The surface this binder covers, on a histidine kinase from Alteromonadales, is a patch of strands and loops where aromatic and other hydrophobic side chains lie among many aspartates and glutamates. The binder is a helical miniprotein of 64 residues.

The target sequence, which may be one domain of the protein: MNMKHHIGYAVVLCSTLTLAPPTFATEGLSANISVTNNYIWRGVTQTHDKPAVSGGIDYAMDTGIYLGTWASNIDFGDDATTELDLYLGFANEFGEFNYDFGYVYYGYPDGDDLNFGEVYGSIGWNVLSIGISTTAHSDWSSDFGDDIYFEINAAFEILGDAELGLHLGSYDFDDGLDYQDYNVSISKSGFSFLVSQVSEDEIDDDYKIVVSYTYEIDL

The starting binder: MEEALKNIDKYPSFMQKVLRAAKEKLDEVDDDGGDEEKRKKIYARLAWNVRFFFPPYAKYILSN

Modelled complex:
């Protein structure tokens, strides 16, 4: 099994728990299961700072086309309990660059008016990547292009077999709300230790420590 | 949600931004003739923002 991940698309889709596209190294069907003490998405907890169990199933083609699904428990302070995502995209390399673009549907089957979709694109070079995601459609008043998430990520191999990760994100909403998120992480052998913070104290007035483990399954 | 929109000043400052953004959009709809479908979508956006940014407030603001 090739264990290398292209930094660009894995980091673009998720800040702490990777809603990751499949790795380029594995064609075919694969799955993953993860546990974390806190599901953080773009710097903001999706579980009210409580643990989450998540997992997904992915199919990748040697053309670069991929599709998959992913699910996790969530806690928004209402009756919604579950997130179920569906995604489809294309990722490949061009010279020294790698790229990834696609569509993700964020579903909340037991929630009201929570479903939405995004289109996204990222470009990576060496340790660096940049990415953009924007509204494709929503159950609310946001239309295509209204809300934009921009991110910059870097990943460095350290100590021979561990990874140091750096993340900056900016989420701009059409209604004039915005905030930034940032994190740093060290990961190895499926374990990740991450510290995350947002720019707005009222969203969160302190940093968050996130520990996770992901087990990948070739099917 | 109507009660929160009447009492915006009671909330923390970022929550006030969320509530004022919704109120401004609702006022625009009312000024343009009061389209009920647009109004419903704006309330859904407010609910999403409350759930996303302020989960502890969600039951309070989203319940009647």
């Amino acid at each position: 099994m090739n264990m290398k991940h292209h930094i660009g698309y894995a980091v673009v889709l998720c800040s702490t728990l990777t809603l990751a596209p499949p790795t380029f190294a594995t064609e075919g069907l694969s799955a993953n299961i993860s546990v974390t003490n806190n599901y953080i998405w773009r710097g903001v907890t999706q579980t009210h700072d409580k643990p989450a169990v998540s997992g997904g199933i992915d199919y990748a083609m040697d053309t670069g086309i991929y599709l998959g699904t992913w699910a996790s428990n969530i806690d928004f302070g209402d009756d919604a309990t579950t997130e179920l995502d569906l995604y489809l995209g294309f990722a490949n390399e061009f010279g020294e660059f790698n790229y990834d673009f696609g569509y993700v549907y964020y579903g909340y089957p037991d929630g009201d008016d929570l479903n939405f979709g995004e289109v996204y694109g990222s470009i990576g070079w060496n340790v660096l990547s940049i990415g953009i995601s924007t509204t494709a459609h929503s159950d609310w008043s946001s239309d295509f292009g209204d809300d934009i998430y921009f991110e910059i990520n870097a990943a460095f191999e350290i100590l021979g077999d561990a990874e140091l990760g750096l993340h900056l994100g900016s989420y701009d909403f059409d209604d004039g709300l915005d905030y930034q998120d940032y994190n740093v992480s060290i990961s190895k052998s499926g374990f990740s230790f991450l510290v995350s913070q947002v720019s707005e104290d009222e969203i969160d007035d302190d940093y968050k420590i996130v520990v996770s483990y992901t087990y990948e399954i070739d099917l | 949600m109507e009660e929160a929109l009447k009492n915006i000043d009671k909330y923390p400052s970022f929550m006030q931004k969320v509530l004022r953004a919704a109120k401004e959009k609702l006022d625009e709809v009312d000024d343009d003739g009061g389209d009920e479908e647009k109004r419903k979508k704006i309330y859904a956006r407010l609910a999403w923002n409350v759930r996303f940014f302020f989960p502890p407030y969600a039951k309070y603001i989203l319940s009647n």

Every structure here is predicted, and every binding verdict is computed from those structures rather than measured.

In the starting model, the binder's helix 3 lies across the target's Trp41, Phe76, Trp140, Phe173 and Tyr179. Helix 2 runs past target Asp175, Leu177 and Glu202, while helix 4 reaches target Gly77. Each variant adds mutations to the parent, meaning the best binder so far, and they carry forward only if the prediction improves.

Is the K17R, N49D, A58S variant predicted to bind better or worse than the parent?

Result: Neither, it's about the same, so the parent stays. On helix 2, Arg17 adds a hydrogen bond to the backbone of target Gly176, and on helix 4, Ser58 adds one to the backbone of target Phe76. On helix 3, however, Asp49 replaces a hydrogen bond to target Asp175 with a close approach of like charges. The gains and the repulsion may cancel.

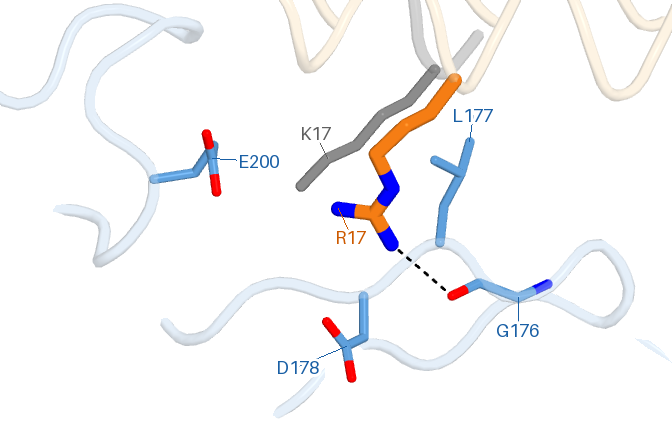
K17R near target Gly176 and Leu177, with the old side chain gray, the new one orange and target residues blue. Each close-up shows one of several predicted models, with close polar atoms joined by dashes; the text follows the consensus of the predictions, so the two can differ.

Which tag fits S13N, A44L, F53I: better, worse or tie?

Result: Worse, by a large predicted margin. In the parent, Ser13 on helix 2 hydrogen bonds to target Glu202. On helix 3, Ala44 touches target Asp113 and Trp140, and Phe53 nestles against target Phe173, Tyr179 and Ile203. The variant cannot be placed reliably, so its contacts are unknown, though losing a ring from that aromatic cluster is a plausible cause.

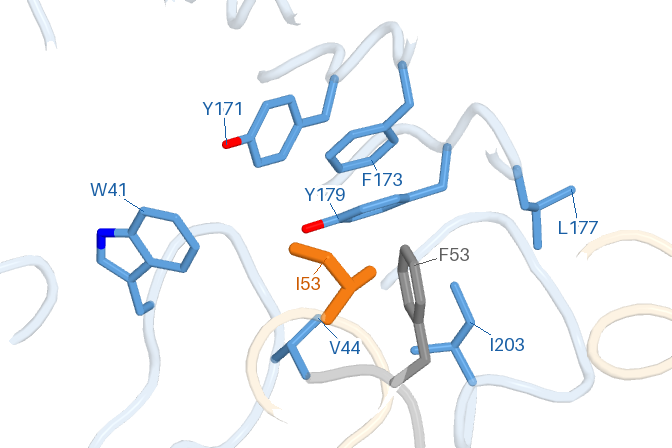
F53I among target Phe173, Tyr179 and Ile203.

What's the verdict on S13E, K17N: tighter, looser or the same?

Result: Looser, as modelled. Glu13 gives up serine's hydrogen bonds to target Glu202, and Asn17 loses lysine's faint contact with target Leu177. The binder's neighboring Phe14 also comes away from target Glu200 and Ile203. Adding an acid and removing a base probably suits this acidic loop poorly.

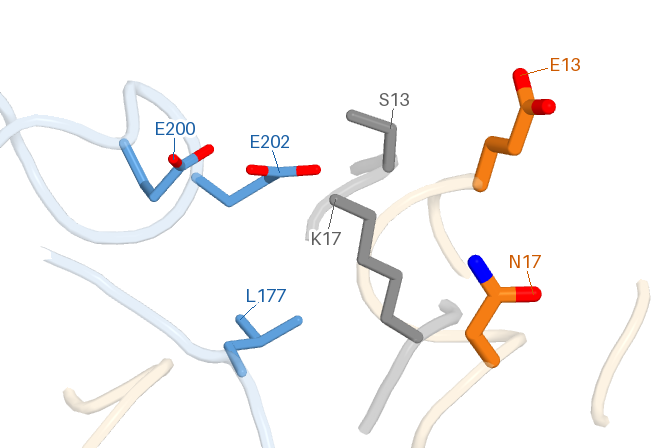
S13E and K17N beside target Leu177, Glu200 and Glu202.

Would K25R, N49V, K59I be expected to improve on the parent?

Result: No, predicted binding drops. The parent's Lys25 on helix 2 forms a salt bridge with target Asp174, its Asn49 hydrogen bonds to target Asp175, and its Lys59 on helix 4 pairs backbones with target Gly77. Valine cannot supply asparagine's hydrogen bond, but without a trustworthy model of the complex, the blame stays unassigned.

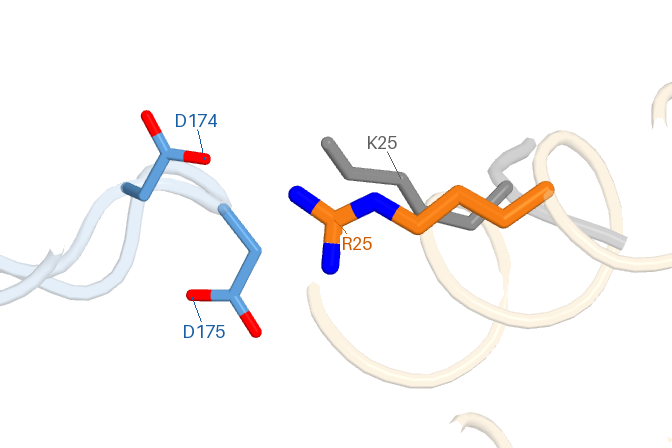
K25R next to target Asp174 and Asp175.

Better, worse or tie for N49Y, F52L, P56E?

Result: Better in the prediction, and this variant becomes the parent. Tyr49 keeps the hydrogen bond to target Asp175 and lays its ring against target Phe173 and Leu177. Nearby on helix 3, Leu52 still meets target Trp41 and Val44 but falls short of Tyr179. Glu56 on helix 4 loses proline's slight touch on target His48. Tyrosine's mix of polar tip and broad ring looks the likeliest help, though it is not tested alone.

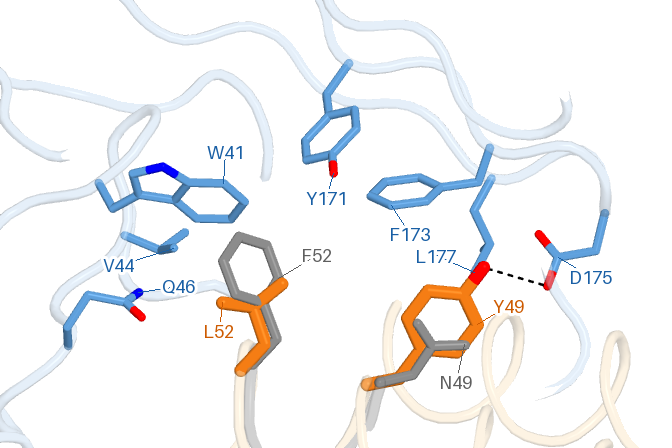
F52L and N49Y with target Trp41, Val44, Phe173, Asp175 and Leu177.

Does R45Y, R51L, F53R come out tighter, looser or the same?

Result: Much looser by prediction, with no dependable placement on the target. All three sites are on helix 3. The mutations remove Arg45's salt bridges to target Asp147 and Asp175 and Arg51's to target Asp78, and put a charge where Phe53 sits among hydrophobic groups. Any of these could be costly.

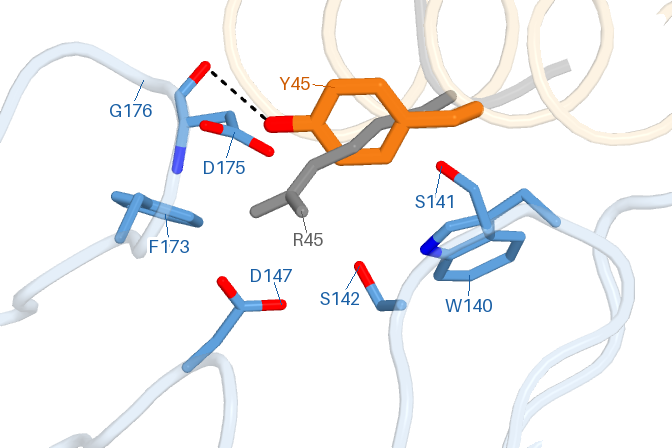
R45Y near target Trp140, Asp147 and Asp175.

If you were weighing an order for F14I, R45F, R51K, should you expect better or worse binding?

Result: Worse; computed binding drops. Ile14 on helix 2 no longer reaches target Ile203. Phe45 stays against target Trp140 but cannot form arginine's salt bridges, and Lys51 keeps the bridge to target Asp78 while losing Leu114. The binder's Tyr49 also loses its hydrogen bond, so several losses may add up.

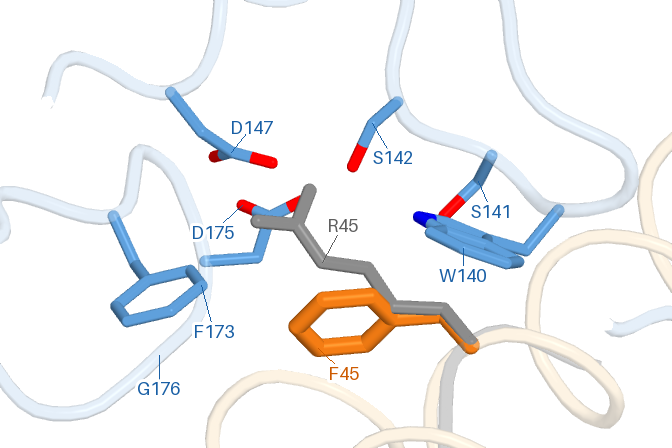
R45F alongside target Trp140, Asp147 and Asp175.

How would you tag S13T, F14M, L52G: better, worse or tie?

Result: Far worse, as predicted. Thr13 keeps the backbone hydrogen bond to target Glu202, but Met14 loses target Ile203. Gly52 has no side chain to replace leucine against target Trp41 and Val44, and only grazes the latter. Leaving that hydrophobic spot uncovered probably hurts, and glycine also tends to destabilize helices.

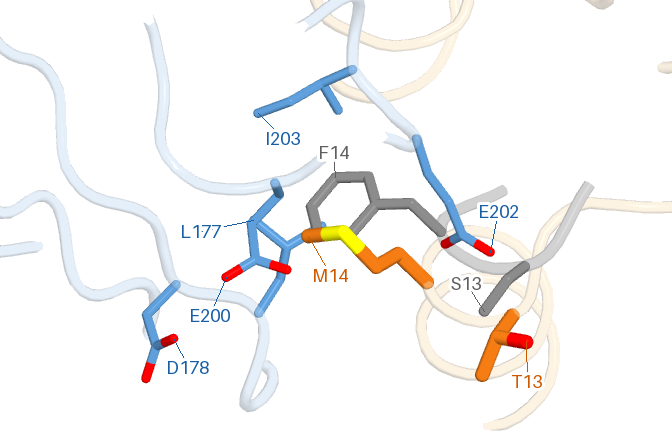
F14M and S13T by target Leu177, Glu200, Glu202 and Ile203.

Tighter, looser or the same with A21D, K41F, I42Q?

Result: Far looser in the prediction, and the bound arrangement is uncertain. The parent's Ala21 on helix 2 rests against target Asp175, so an aspartate there may be repelled. On helix 3, Lys41 lies along target Trp140 and Ser141, while Ile42 only brushes that serine. Replacing them could contribute too.

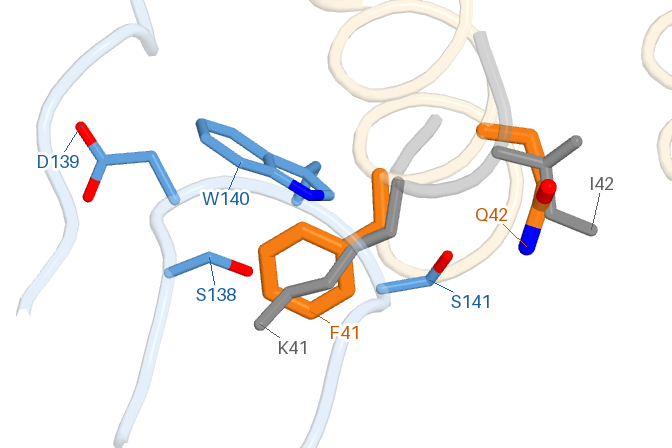
K41F and I42Q near target Trp140 and Ser141.

Should R45K, Y49I, F54A bind better or worse than the parent?

Result: Neither, the prediction is about the same, and the parent stays. Lys45 preserves the salt bridges to target Asp147 and Asp175 and hydrogen bonds to Ser142. Ile49 touches only target Asp175, with no hydrogen bond, and Ala54, in the loop after helix 3, nearly lets go of target Glu202. A new salt bridge from binder Lys25 to target Asp175 may help offset these losses.

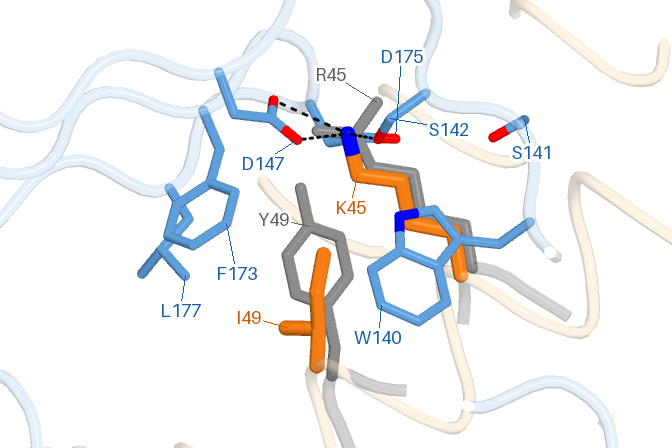
R45K and Y49I with target Trp140, Ser142, Asp147 and Asp175.

Is K17R, R45V, F53Y better, worse or a tie?

Result: Worse, by a wide computed margin, and too uncertain in placement to read contacts. The parent's Lys17 touches target Leu177, and arginine there has already appeared in a tie, so suspicion falls on the other mutations. Val45 cannot form salt bridges, and Tyr53 adds a hydroxyl where phenylalanine fits against target Val44, Phe173, Tyr179 and Ile203.

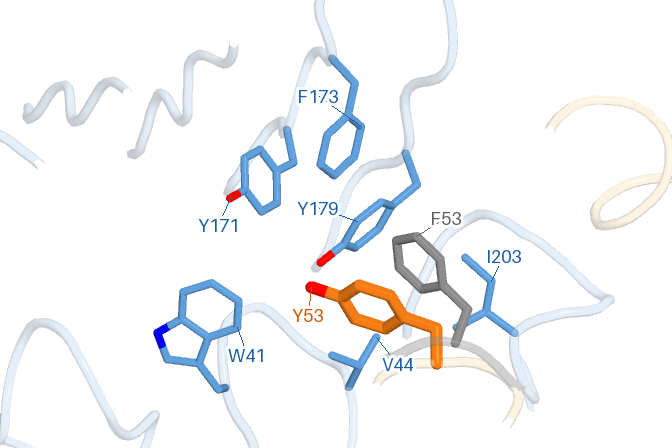
F53Y, laid onto the parent's pose, among target Val44, Phe173, Tyr179 and Ile203.

What's your call on P12I, F54Q: tighter, looser or the same?

Result: Much looser, as modelled. In the parent, both of these loop residues lean on target Glu202. Ile12 makes no lasting contact, while Gln54 hydrogen bonds to that glutamate's backbone. Helix 2 gains polar contacts there too, but its Lys17 and Val18 leave target Leu177. The rigid proline may have helped position that helix.

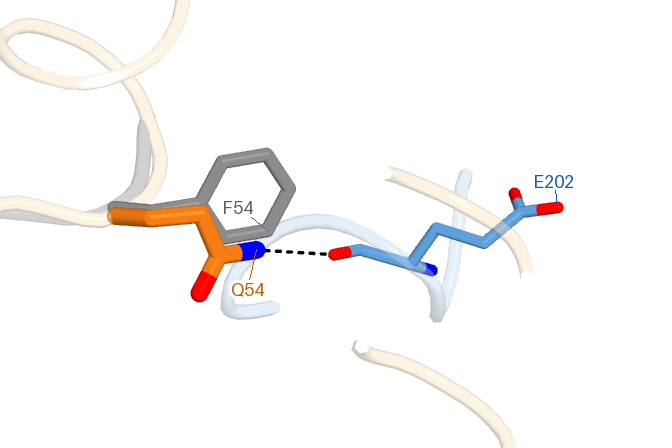
F54Q beside target Glu202.

Would an order for S13H, V18L be expected to buy better or worse binding?

Result: Worse; predicted binding drops. His13 keeps the backbone hydrogen bond to target Glu202, and Leu18 on helix 2 touches target Leu177 as valine does. The losses are elsewhere: binder Phe14, Tyr49 and Ala58 lose packing against target Glu202, Leu177 and Gly77, respectively. The larger side chains may nudge the binder out of position.

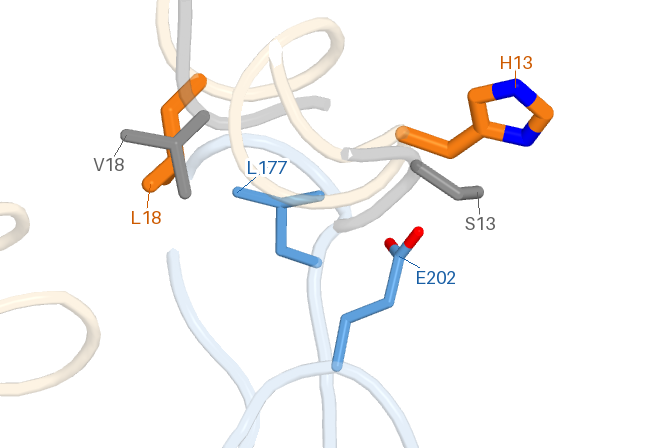
S13H and V18L near target Leu177 and Glu202.

Which label suits F14L, K17N, P55R: better, worse or tie?

Result: Worse, by prediction. Leu14 misses target Ile203, and Asn17 leaves target Leu177. On helix 4, Arg55 keeps proline's contact with target His48 but not with Phe76. The binder's Arg51 and Leu52 also lose some packing, and new hydrogen bonds apparently fail to compensate.

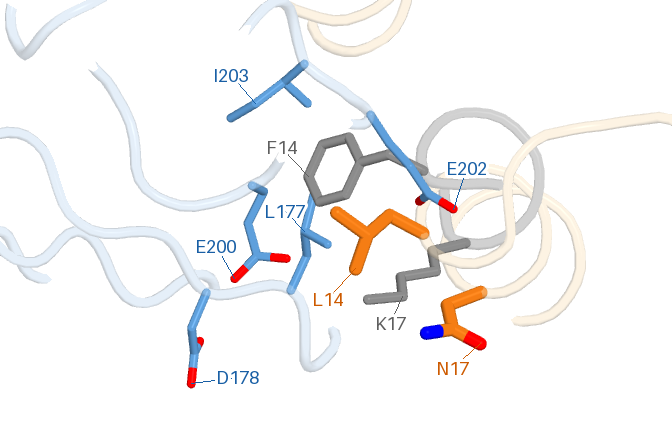
F14L and K17N with target Leu177, Glu200, Glu202 and Ile203.

Is A21I, L52N tighter, looser or the same?

Result: The same, roughly, in the prediction, so neither mutation is kept. Ile21 extends beyond alanine's contact with target Asp175 to reach Leu177. Asn52 exchanges leucine's contacts with target Trp41 and Val44 for a hydrogen bond to Gln46. The new contacts may repay what is lost.

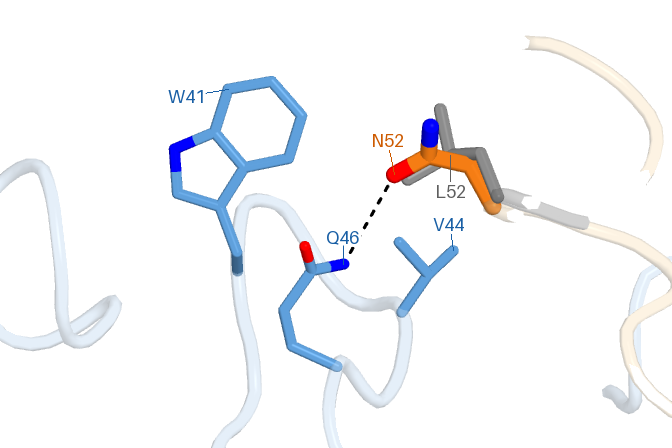
L52N near target Trp41, Val44 and Gln46.

Is A21V, L52F expected to bind better or worse than the parent?

Result: Better; predicted binding improves, and this is the new parent. Val21 touches target Leu177 as well as Asp175. Phe52, a return to the starting residue, holds target Trp41 and Val44 and regains Tyr179. Both add hydrophobic contact, so either or both could explain the gain.

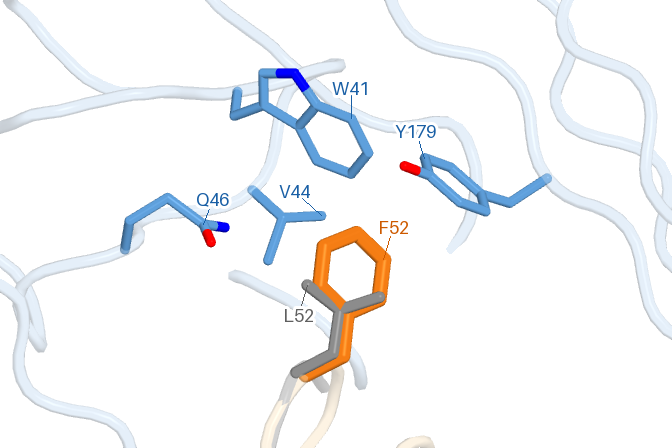
L52F among target Trp41, Val44 and Tyr179.

What tag goes on F14Y, A44L, R45K: better, worse or tie?

Result: Better, as computed, and all three carry forward. Tyr14 keeps target Glu200 and Ile203, adds Leu177, and trades a hydrogen bond with target Glu202 for one to the backbone of Asp178. Leu44 spans target Asp113 and Trp140, where the parent's alanine meets only the tryptophan. Lys45 keeps target Trp140 and the bridge to Asp147, and gains a hydrogen bond to Ser142, but gives up bridges to Asp174 and Asp175. The added contacts seem to outweigh that cost, with no mutation isolated.

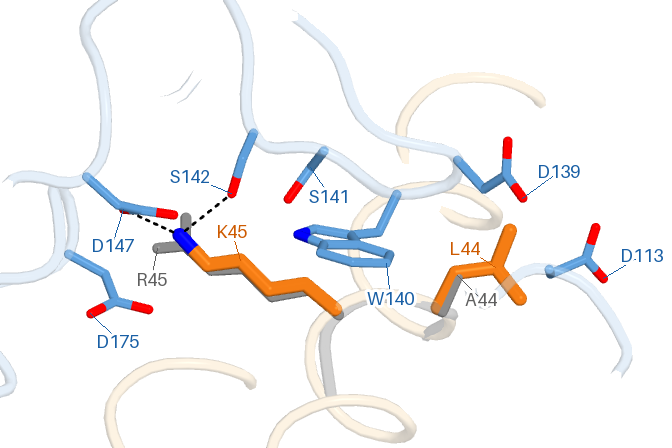
R45K and A44L with target Asp113, Trp140, Ser142 and Asp147.

What's the verdict on P12S, V18N, K41L: tighter, looser or the same?

Result: Far looser, as predicted. Ser12 and Asn18 only skim target Glu202 and Leu177, where proline and valine sit snugly, and binder Pro55 loses target His48. Leu41 retains lysine's contacts with target Trp140 and Ser141, including the backbone hydrogen bond, so the two polar replacements are the likelier causes.

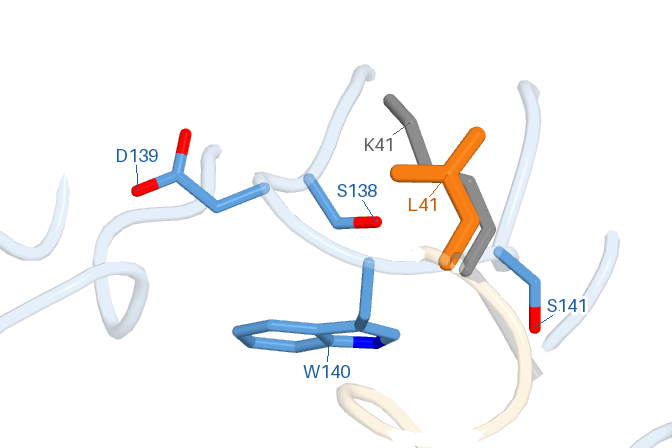
K41L beside target Trp140 and Ser141.

The best design overall carries F14Y, A21V, A44L, R45K, N49Y and P56E. It is predicted to bind far better than the start, with a confidently modelled interface.

Its sequence: MEEALKNIDKYPSYMQKVLRVAKEKLDEVDDDGGDEEKRKKIYLKLAWYVRFFFPEYAKYILSN

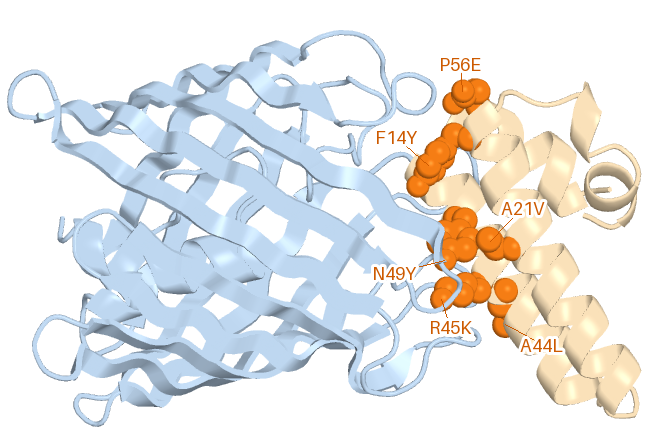
The final complex, with the target pale blue, the binder pale orange and side chains that differ from the start as orange spheres.

So what does this target want? The predictions favor an aromatic face on the binder's helix 3: Trp48 against target Trp140 and Phe173, Phe52 against target Trp41, Val44 and Tyr179, and Phe53 against target Phe173, Tyr179 and Ile203. Tyrosines at binder positions 14 and 49 each combine packing with a hydrogen bond. There is some latitude, since variants with Ile49 or Asn52 tie with their parent.

Around that face, the predictions favor hydrophobic side chains at binder positions 18, 21 and 44, and prolines at 12 and 55. They also favor positive charges at 45 and 51, facing target Asp147 and Asp78.

Because mutations come in groups, the warnings are inferences. The predictions argue against removing the charge at binder position 45, replacing Phe53 or Pro12, losing the ring at 14, cutting 52 down to glycine, or placing an acid at 13 or 21 beside the target's own acids.